An arginine on a β-strand of bacterial pyridoxine/pyridoxamine 5'-phosphate oxidase, the target here, meets a cluster of aromatic and acidic side chains from the starting nanobody. Every structure and binding effect described below is a computed prediction, not a measurement.

Target sequence: MQLLEQALARFAEVYGRAAEAADVVDHTACTLATCSASGWPQVRTVLLKGYDERGFAFYTNRHSRKGQALAENPRAAVCFHWAPLAEQVVIEGVVTPVAEAEADAYWAGRPRESQIGGWASHQSRGLESREVLEQRVAEYAARFPDGEAVPRPPHWSGYRLAPVRIEFWRARPGRLHERDVYEHTAEGWCHRLLNP

Starting nanobody: QVQLVESGGGLVQAGGSLRLSCAASGFTGNIATRWWYRQAPGKEREWVAAILFYRDLPWYADSVKGRFTISRDNAKNTVYLQMNSLKPEDTAVYYCNVEQRERGEPLQSYWGQGTQVTVSA

Predicted structure:
Amino acid sequence: MQLLEQALARFAEVYGRAAEAADVVDHTACTLATCSASGWPQVRTVLLKGYDERGFAFYTNRHSRKGQALAENPRAAVCFHWAPLAEQVVIEGVVTPVAEAEADAYWAGRPRESQIGGWASHQSRGLESREVLEQRVAEYAARFPDGEAVPRPPHWSGYRLAPVRIEFWRARPGRLHERDVYEHTAEGWCHRLLNP
Amino acid sequence: QVQLVESGGGLVQAGGSLRLSCAASGFTGNIATRWWYRQAPGKEREWVAAILFYRDLPWYADSVKGRFTISRDNAKNTVYLQMNSLKPEDTAVYYCNVEQRERGEPLQSYWGQGTQVTVSA
């Protein structure tokens, strides 16, 4: 556990620098890789919404392609690439759902427009036109009038990637890039360097 | 040499219960994750329950949540799957899986031979 705490502290340091970098548009953005039961890989951008010793949290529609892939195979990876910093963090692990109360608390803090969008969007499913989506938004906005709490849809929830491997990459002159790996092994958490 | 042995399968009426065991031997050191999978006739193998070694954190597939409970006994190097309120749809061969990584090596996956669970209507 001590080496996992060290890895999280290193993540916090680089993540914090990314948050302050003027030319990093969204430091929370990362690529999430999932793999269906058949072994077919899929990727997409998700936004990191929090992290601690339990893992790395993001929220999504459970009926989306990524939600379906995670239901079939909870193994996943995320890659943060902050090009202006010339740094990358790759995290491999197992995804678990967040507790319902945790998802409710996170949902309650979201802007109302985002809450209505969460109800109206059938993420990853076919959409006949933008007008159909706009109509659903209007219907749900009417269903949840101003001044009423918008409940969390059952299909909208959070996931937490519990890490088993965290790799830090930093560019250096002469292609002698720094690579540090923290991984859980039979000996517990270990740290080692990799050749560039 | 590493070995995983499942036991506790059998025939049970719908609504009944079974407890599966998976004894692991020959493993040295920590095991990263212990899994239960199942495979029904003509279907793909699917995960059912898991427990992460460095945390006491179980999780379950939606189809069994609230009915199945995974637990472990570290002294016996054994994981259990308590299956309650069984349905005919739970009929499958149940497999134990262990994931472990030696330092500097790729993650390795080990499988047991499986135990049959049959739930009659």

Numbering is sequential along each chain and follows no antibody scheme. The arginine is target R75, contacted by binder W35, Y37 and E99. Elsewhere, CDR1 and CDR3 meet the target loop around A186, and CDR2 lies against V94, T96, R54 and W189. Each candidate carries one replacement and is compared with the parent, the best design up to that point.

## Candidate 1: G104Q

G104Q, in CDR3, sends computed binding sharply down. The glycine only grazes target E183 and R192, yet with glutamine no reliable binding geometry emerges. The loop may need glycine's small size or backbone freedom. The parent is kept.

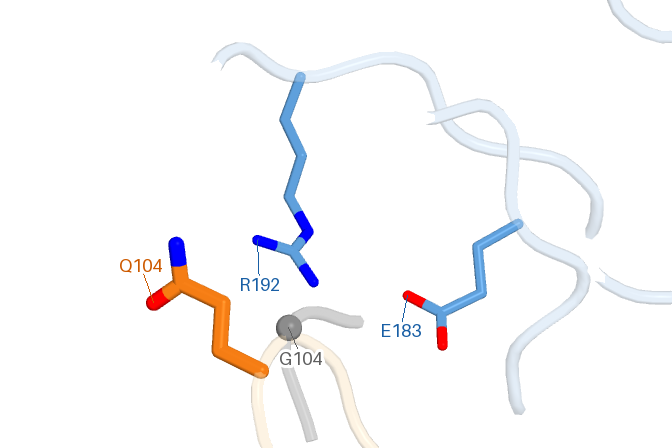
G104Q near target E183 and R192, with the old side chain in gray, the new one in orange and target residues in blue. These views use one predicted model apiece and draw its polar contacts as dashes; the description keeps to bonds found in a majority of the models.

## Candidate 2: N30D

N30D, in CDR1, is predicted to be beneficial and becomes the parent. Like asparagine, aspartate rests on target A186 and pairs with it backbone to backbone, although a further hydrogen bond to the A186 backbone disappears. The replacement preserves shape and adds a negative charge, but the contacts do not explain the gain.

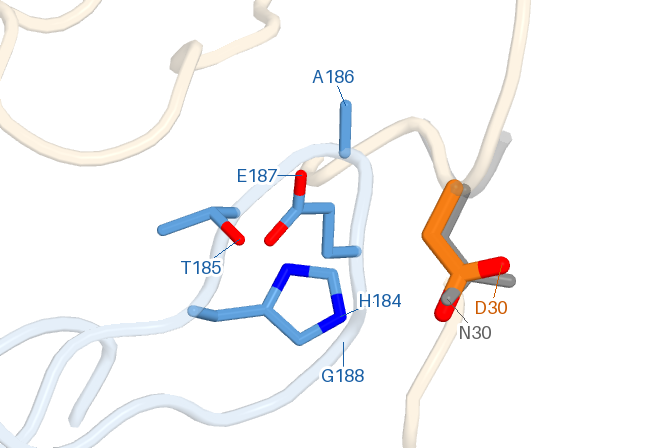
N30D beside the target segment from H184 to G188.

## Candidate 3: G104K

Computed binding goes down steeply with G104K in CDR3, and the candidate is dropped. Lysine exchanges glycine's marginal contact with target E183 and R192 for no lasting partner, despite the acid nearby. Binder R101 also loses a hydrogen bond to the target H184 backbone, suggesting that a side chain here disturbs the neighboring loop.

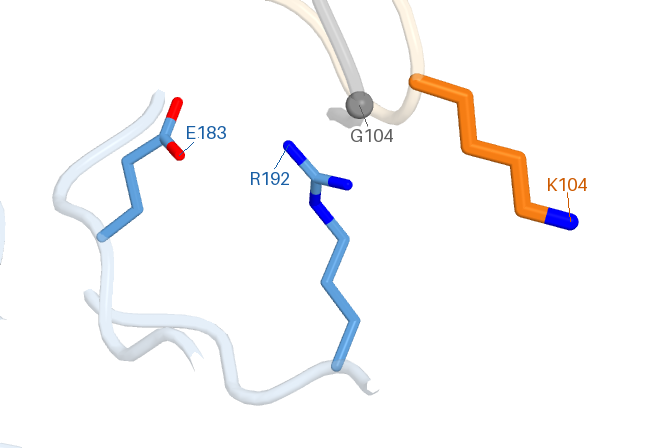
G104K with target E183 and R192.

## Candidate 4: R101Y

The CDR3 replacement R101Y is predicted to be strongly deleterious and is discarded. Arginine forms a salt bridge with target E183, packs against E183 and T185, and hydrogen-bonds to the backbones of H184 and A186. Tyrosine instead hydrogen-bonds to target E92 and lies against R165 and E183.

Binder I31, F53 and Y54 pick up contacts with target H184, W189 and A162, respectively, while binder D30 releases A186 and W47 loses its bond to the A71 backbone. The new contacts apparently cannot make up for the lost charge pair and hold on the loop.

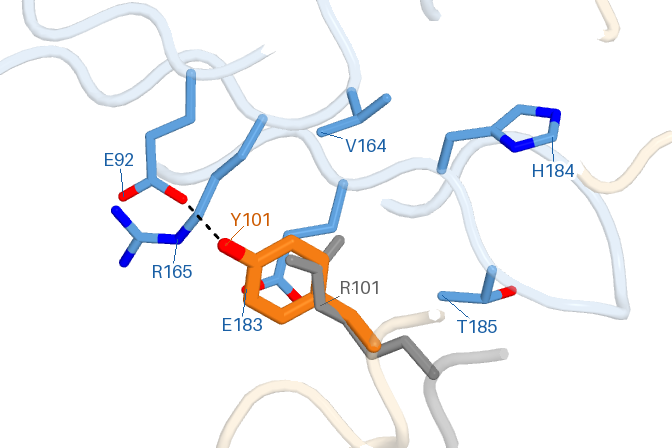
R101Y among target E92, V164, R165, E183, H184 and T185.

## Candidate 5: T28R

With T28R in CDR1, computed binding goes down, so threonine stays. Both residues merely brush target A186, and arginine forms no salt bridge with the adjacent E187. The contacts leave the decline unexplained.

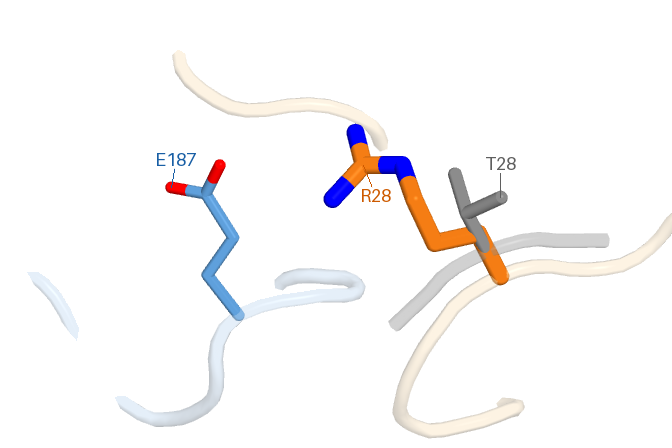
T28R near target E187.

## Candidate 6: D30L

D30L, also in CDR1, is predicted to be deleterious and is not retained. Leucine keeps both the backbone hydrogen bond and the packing with target A186. Since the contacts are unchanged, the inference is that a short polar side chain suits this position better than a hydrophobic one.

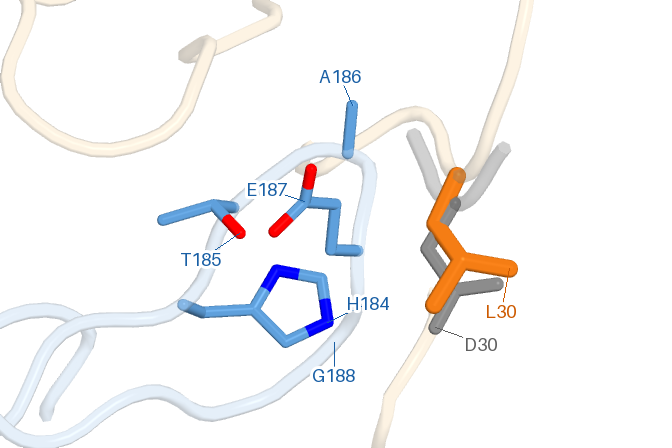
D30L alongside target H184, T185, A186, E187 and G188.

## Candidate 7: E99W

Computed binding falls with E99W in CDR3, leaving the parent in place. Glutamate's salt bridge with target R75 gives way to tryptophan packing on P74, R75 and V94, and the nanobody shifts. Binder W35 loses P74 and D30 loses A186, touching G188 instead, while binder T28 and A32 gain backbone hydrogen bonds to A186 and H184. The new ring probably competes for a patch that W35 already covers, at the cost of a charge pair.

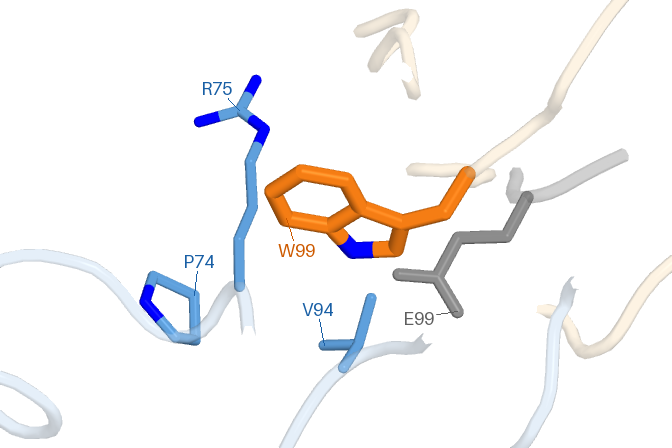
E99W with target P74, R75 and V94, the old binder superimposed on the new pose.

## Candidate 8: W35E

W35E, in CDR1, is predicted to be highly deleterious and is rejected. Tryptophan spreads over target P74, R75 and V94, whereas the glutamate variant cannot be placed with confidence. Although an acid could in principle pair with R75, this patch seems to need a broad nonpolar face.

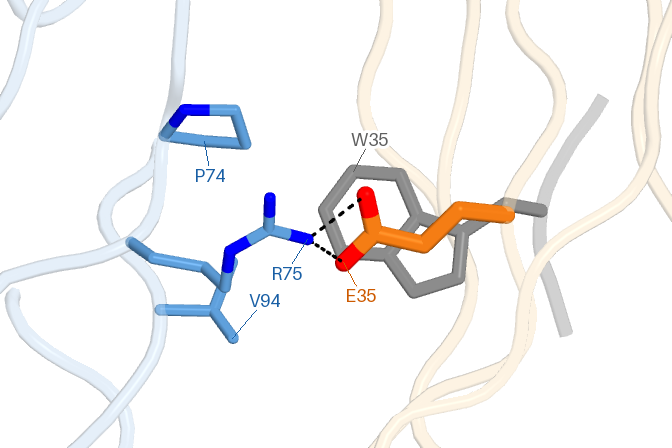
W35E at target P74, R75 and V94.

## Candidate 9: N97E

For N97E, at the base of CDR3, computed binding goes down and the parent stands. Asparagine scarcely reaches target R75, while glutamate forms a salt bridge with it. Binder E99 already pairs with that arginine, so a second acid may add more repulsion and desolvation cost than attraction.

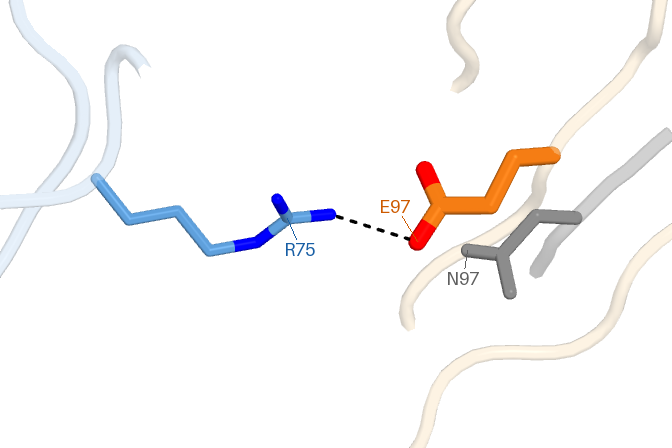
N97E next to target R75.

## Candidate 10: L52M

The CDR2 replacement L52M is predicted to be deleterious and is set aside. Leucine sits loosely by target V94, A162 and V164. Methionine packs on A162, and binder R101 gains a hydrogen bond to the V164 backbone. These added contacts do not account for the loss, though methionine's flexibility may carry a cost.

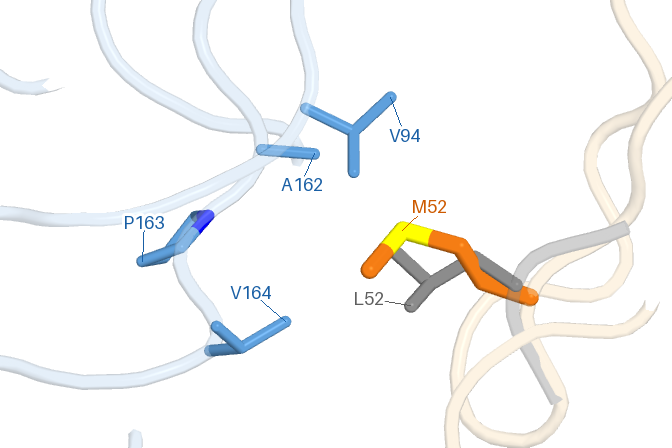
L52M facing target V94, A162, P163 and V164.

## Candidate 11: R101W

R101W in CDR3 brings a large drop in computed binding, and arginine is retained. No dependable model of the complex results, leaving no counterpart to arginine's bonds with target E183, H184 and A186. Together with tyrosine, this suggests that a rigid ring cannot substitute for a long, positively charged hydrogen-bond donor here.

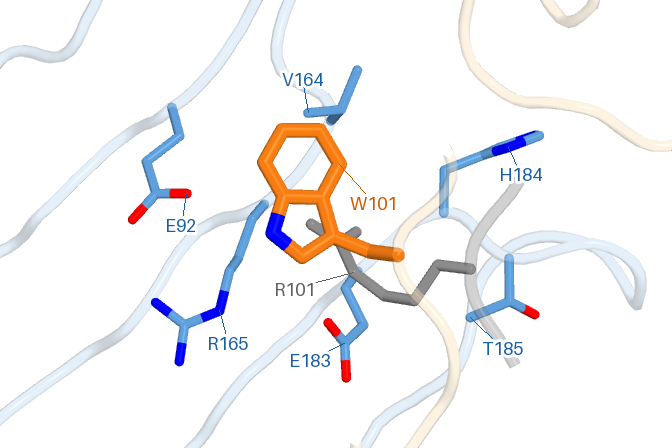
R101W with target E92, V164, R165 and E183 to T185.

## Candidate 12: D30F

Computed binding goes far down when CDR1 carries D30F, which is not taken forward. Aspartate sits against target A186, backbone bonded to backbone, but phenylalanine yields no trustworthy placement. The order of aspartate, asparagine, leucine and phenylalanine suggests that nonpolar bulk is increasingly unwelcome beside this loop.

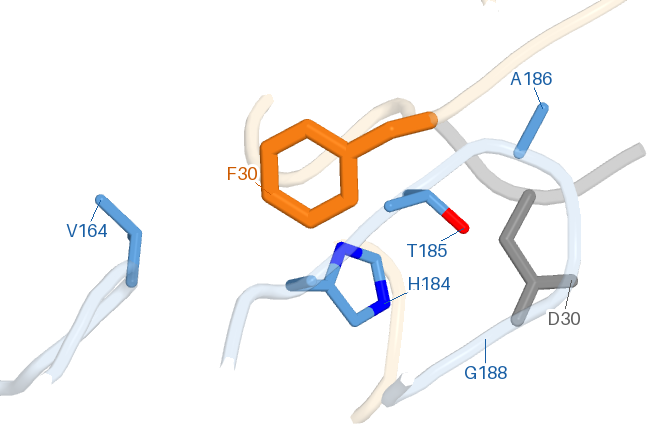
D30F overlaid on the earlier design's pose, with target V164, H184, T185, A186 and G188.

## Candidate 13: Q100Y

Q100Y, in CDR3, is predicted to be deleterious, and the parent is unchanged. Tyrosine packs on target A186 just as glutamine does. The larger ring finds no additional partner, but the contacts give no clear cause for the decline.

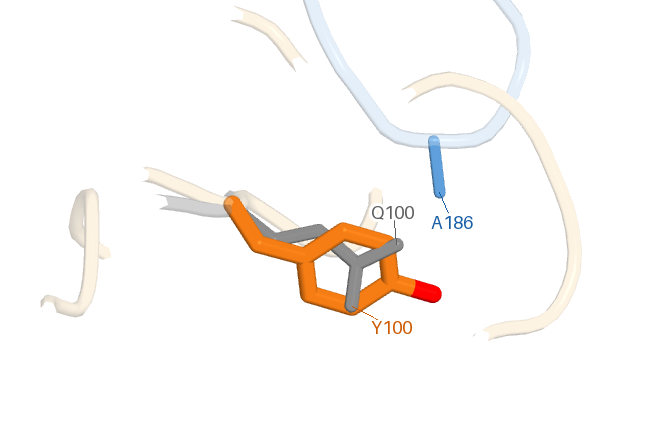
Q100Y against target A186.

## Candidate 14: G104D

With G104D in CDR3, computed binding goes down, so glycine remains. Aspartate turns a glancing contact into a salt bridge with target R192, but binder R101 again loses its bond to the H184 backbone. The charge pair may explain why the penalty is smaller than for glutamine or lysine, while all three suggest that the loop accommodates side chains poorly here.

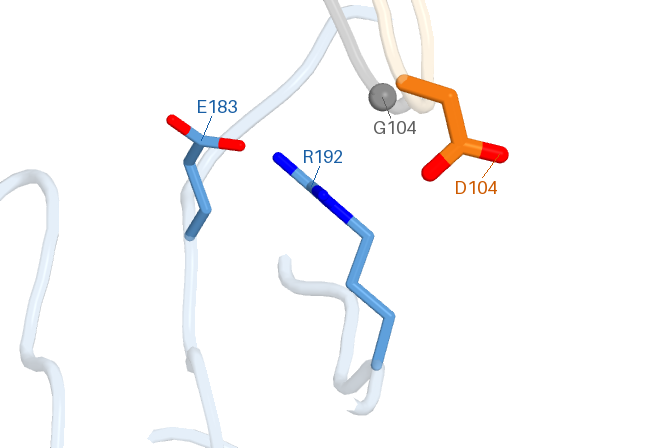
G104D near target E183 and R192.

## Candidate 15: R55L

R55L, in CDR2, makes computed binding go up and joins N30D in the parent. Binder R55 packs against target R54 and hydrogen-bonds to its backbone. Leucine keeps only the packing, and binder R101 gains a bond to the target V164 backbone. Removing a positive charge beside a target arginine plausibly relieves repulsion. The R101 bond also appears with L52M, so it does not by itself ensure a gain.

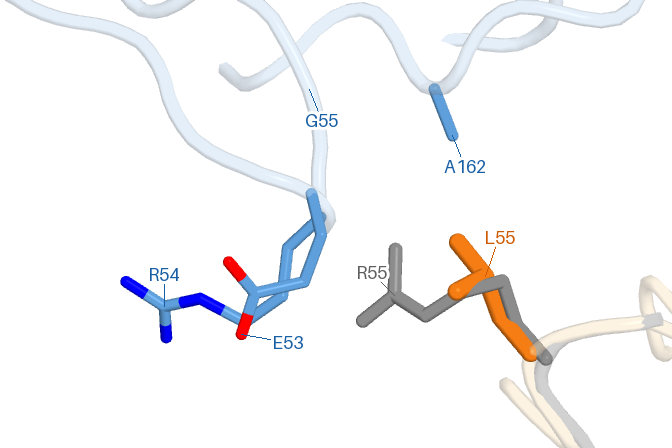
R55L with target E53, R54, G55 and A162.

## Candidate 16: L57Y

The replacement L57Y in CDR2 is predicted to be deleterious and is left behind. Leucine and tyrosine both rest on target T96, and the hydroxyl adds no hydrogen bond. The compact aliphatic residue may fit this strand better, although the contacts do not distinguish them.

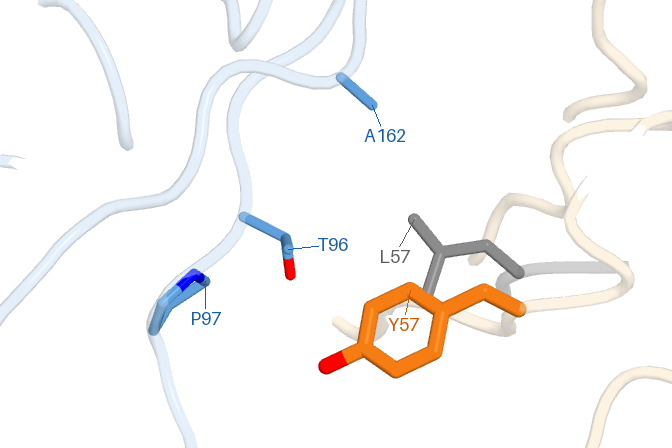
L57Y by target T96, P97 and A162.

## Candidate 17: A32L

Computed binding goes up with A32L in CDR1, and the replacement is kept. Alanine hardly reaches target H184, whereas leucine packs against both H184 and V164. The longer nonpolar side chain appears to fill space that alanine leaves empty.

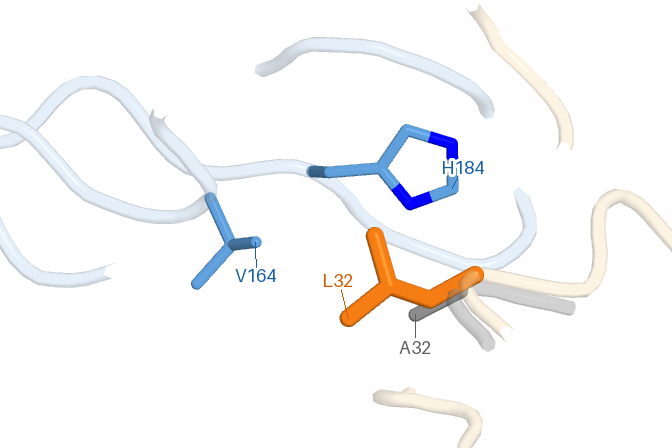
A32L with target V164 and H184.

## The resulting design

The best design carries N30D/A32L/R55L. Its predicted binding is far stronger than that of the starting nanobody, and its interface is modelled with confidence.

Final sequence: QVQLVESGGGLVQAGGSLRLSCAASGFTGDILTRWWYRQAPGKEREWVAAILFYLDLPWYADSVKGRFTISRDNAKNTVYLQMNSLKPEDTAVYYCNVEQRERGEPLQSYWGQGTQVTVSA

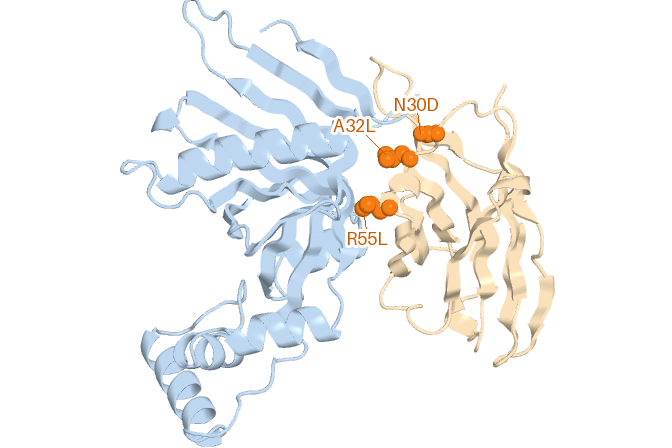
The final complex, with the target in pale blue, the binder in pale orange and side chains that differ from the start as orange spheres.

## What the predictions favor

At target R75, the predictions favor a broad aromatic at binder position 35 and an acid at 99, accompanied by the Y37 hydrogen bond. Along target E183 to A186, they favor arginine at 101 for its charge and hydrogen bonds, a short polar residue at 30, preferably aspartate, and glycine at 104. Leucine suits position 32, against target V164 and H184, and position 55, against target R54.

Other contacts in the final model are untested by replacement. Binder W47 and W59 pack on target P74, Y54 lies against target L4, H184 and W189, and binder D62 and R103 form salt bridges with target R62 and E187, respectively.

The predictions disfavor new aromatics at binder positions 30, 57, 99, 100 and 101, arginine at 28 or 55, methionine at 52, and glutamate at 35 or 97. An extra salt bridge is not enough in itself: the favored design preserves the existing charge pairs, removes a likely repulsion and adds modest nonpolar bulk where there appears to be room.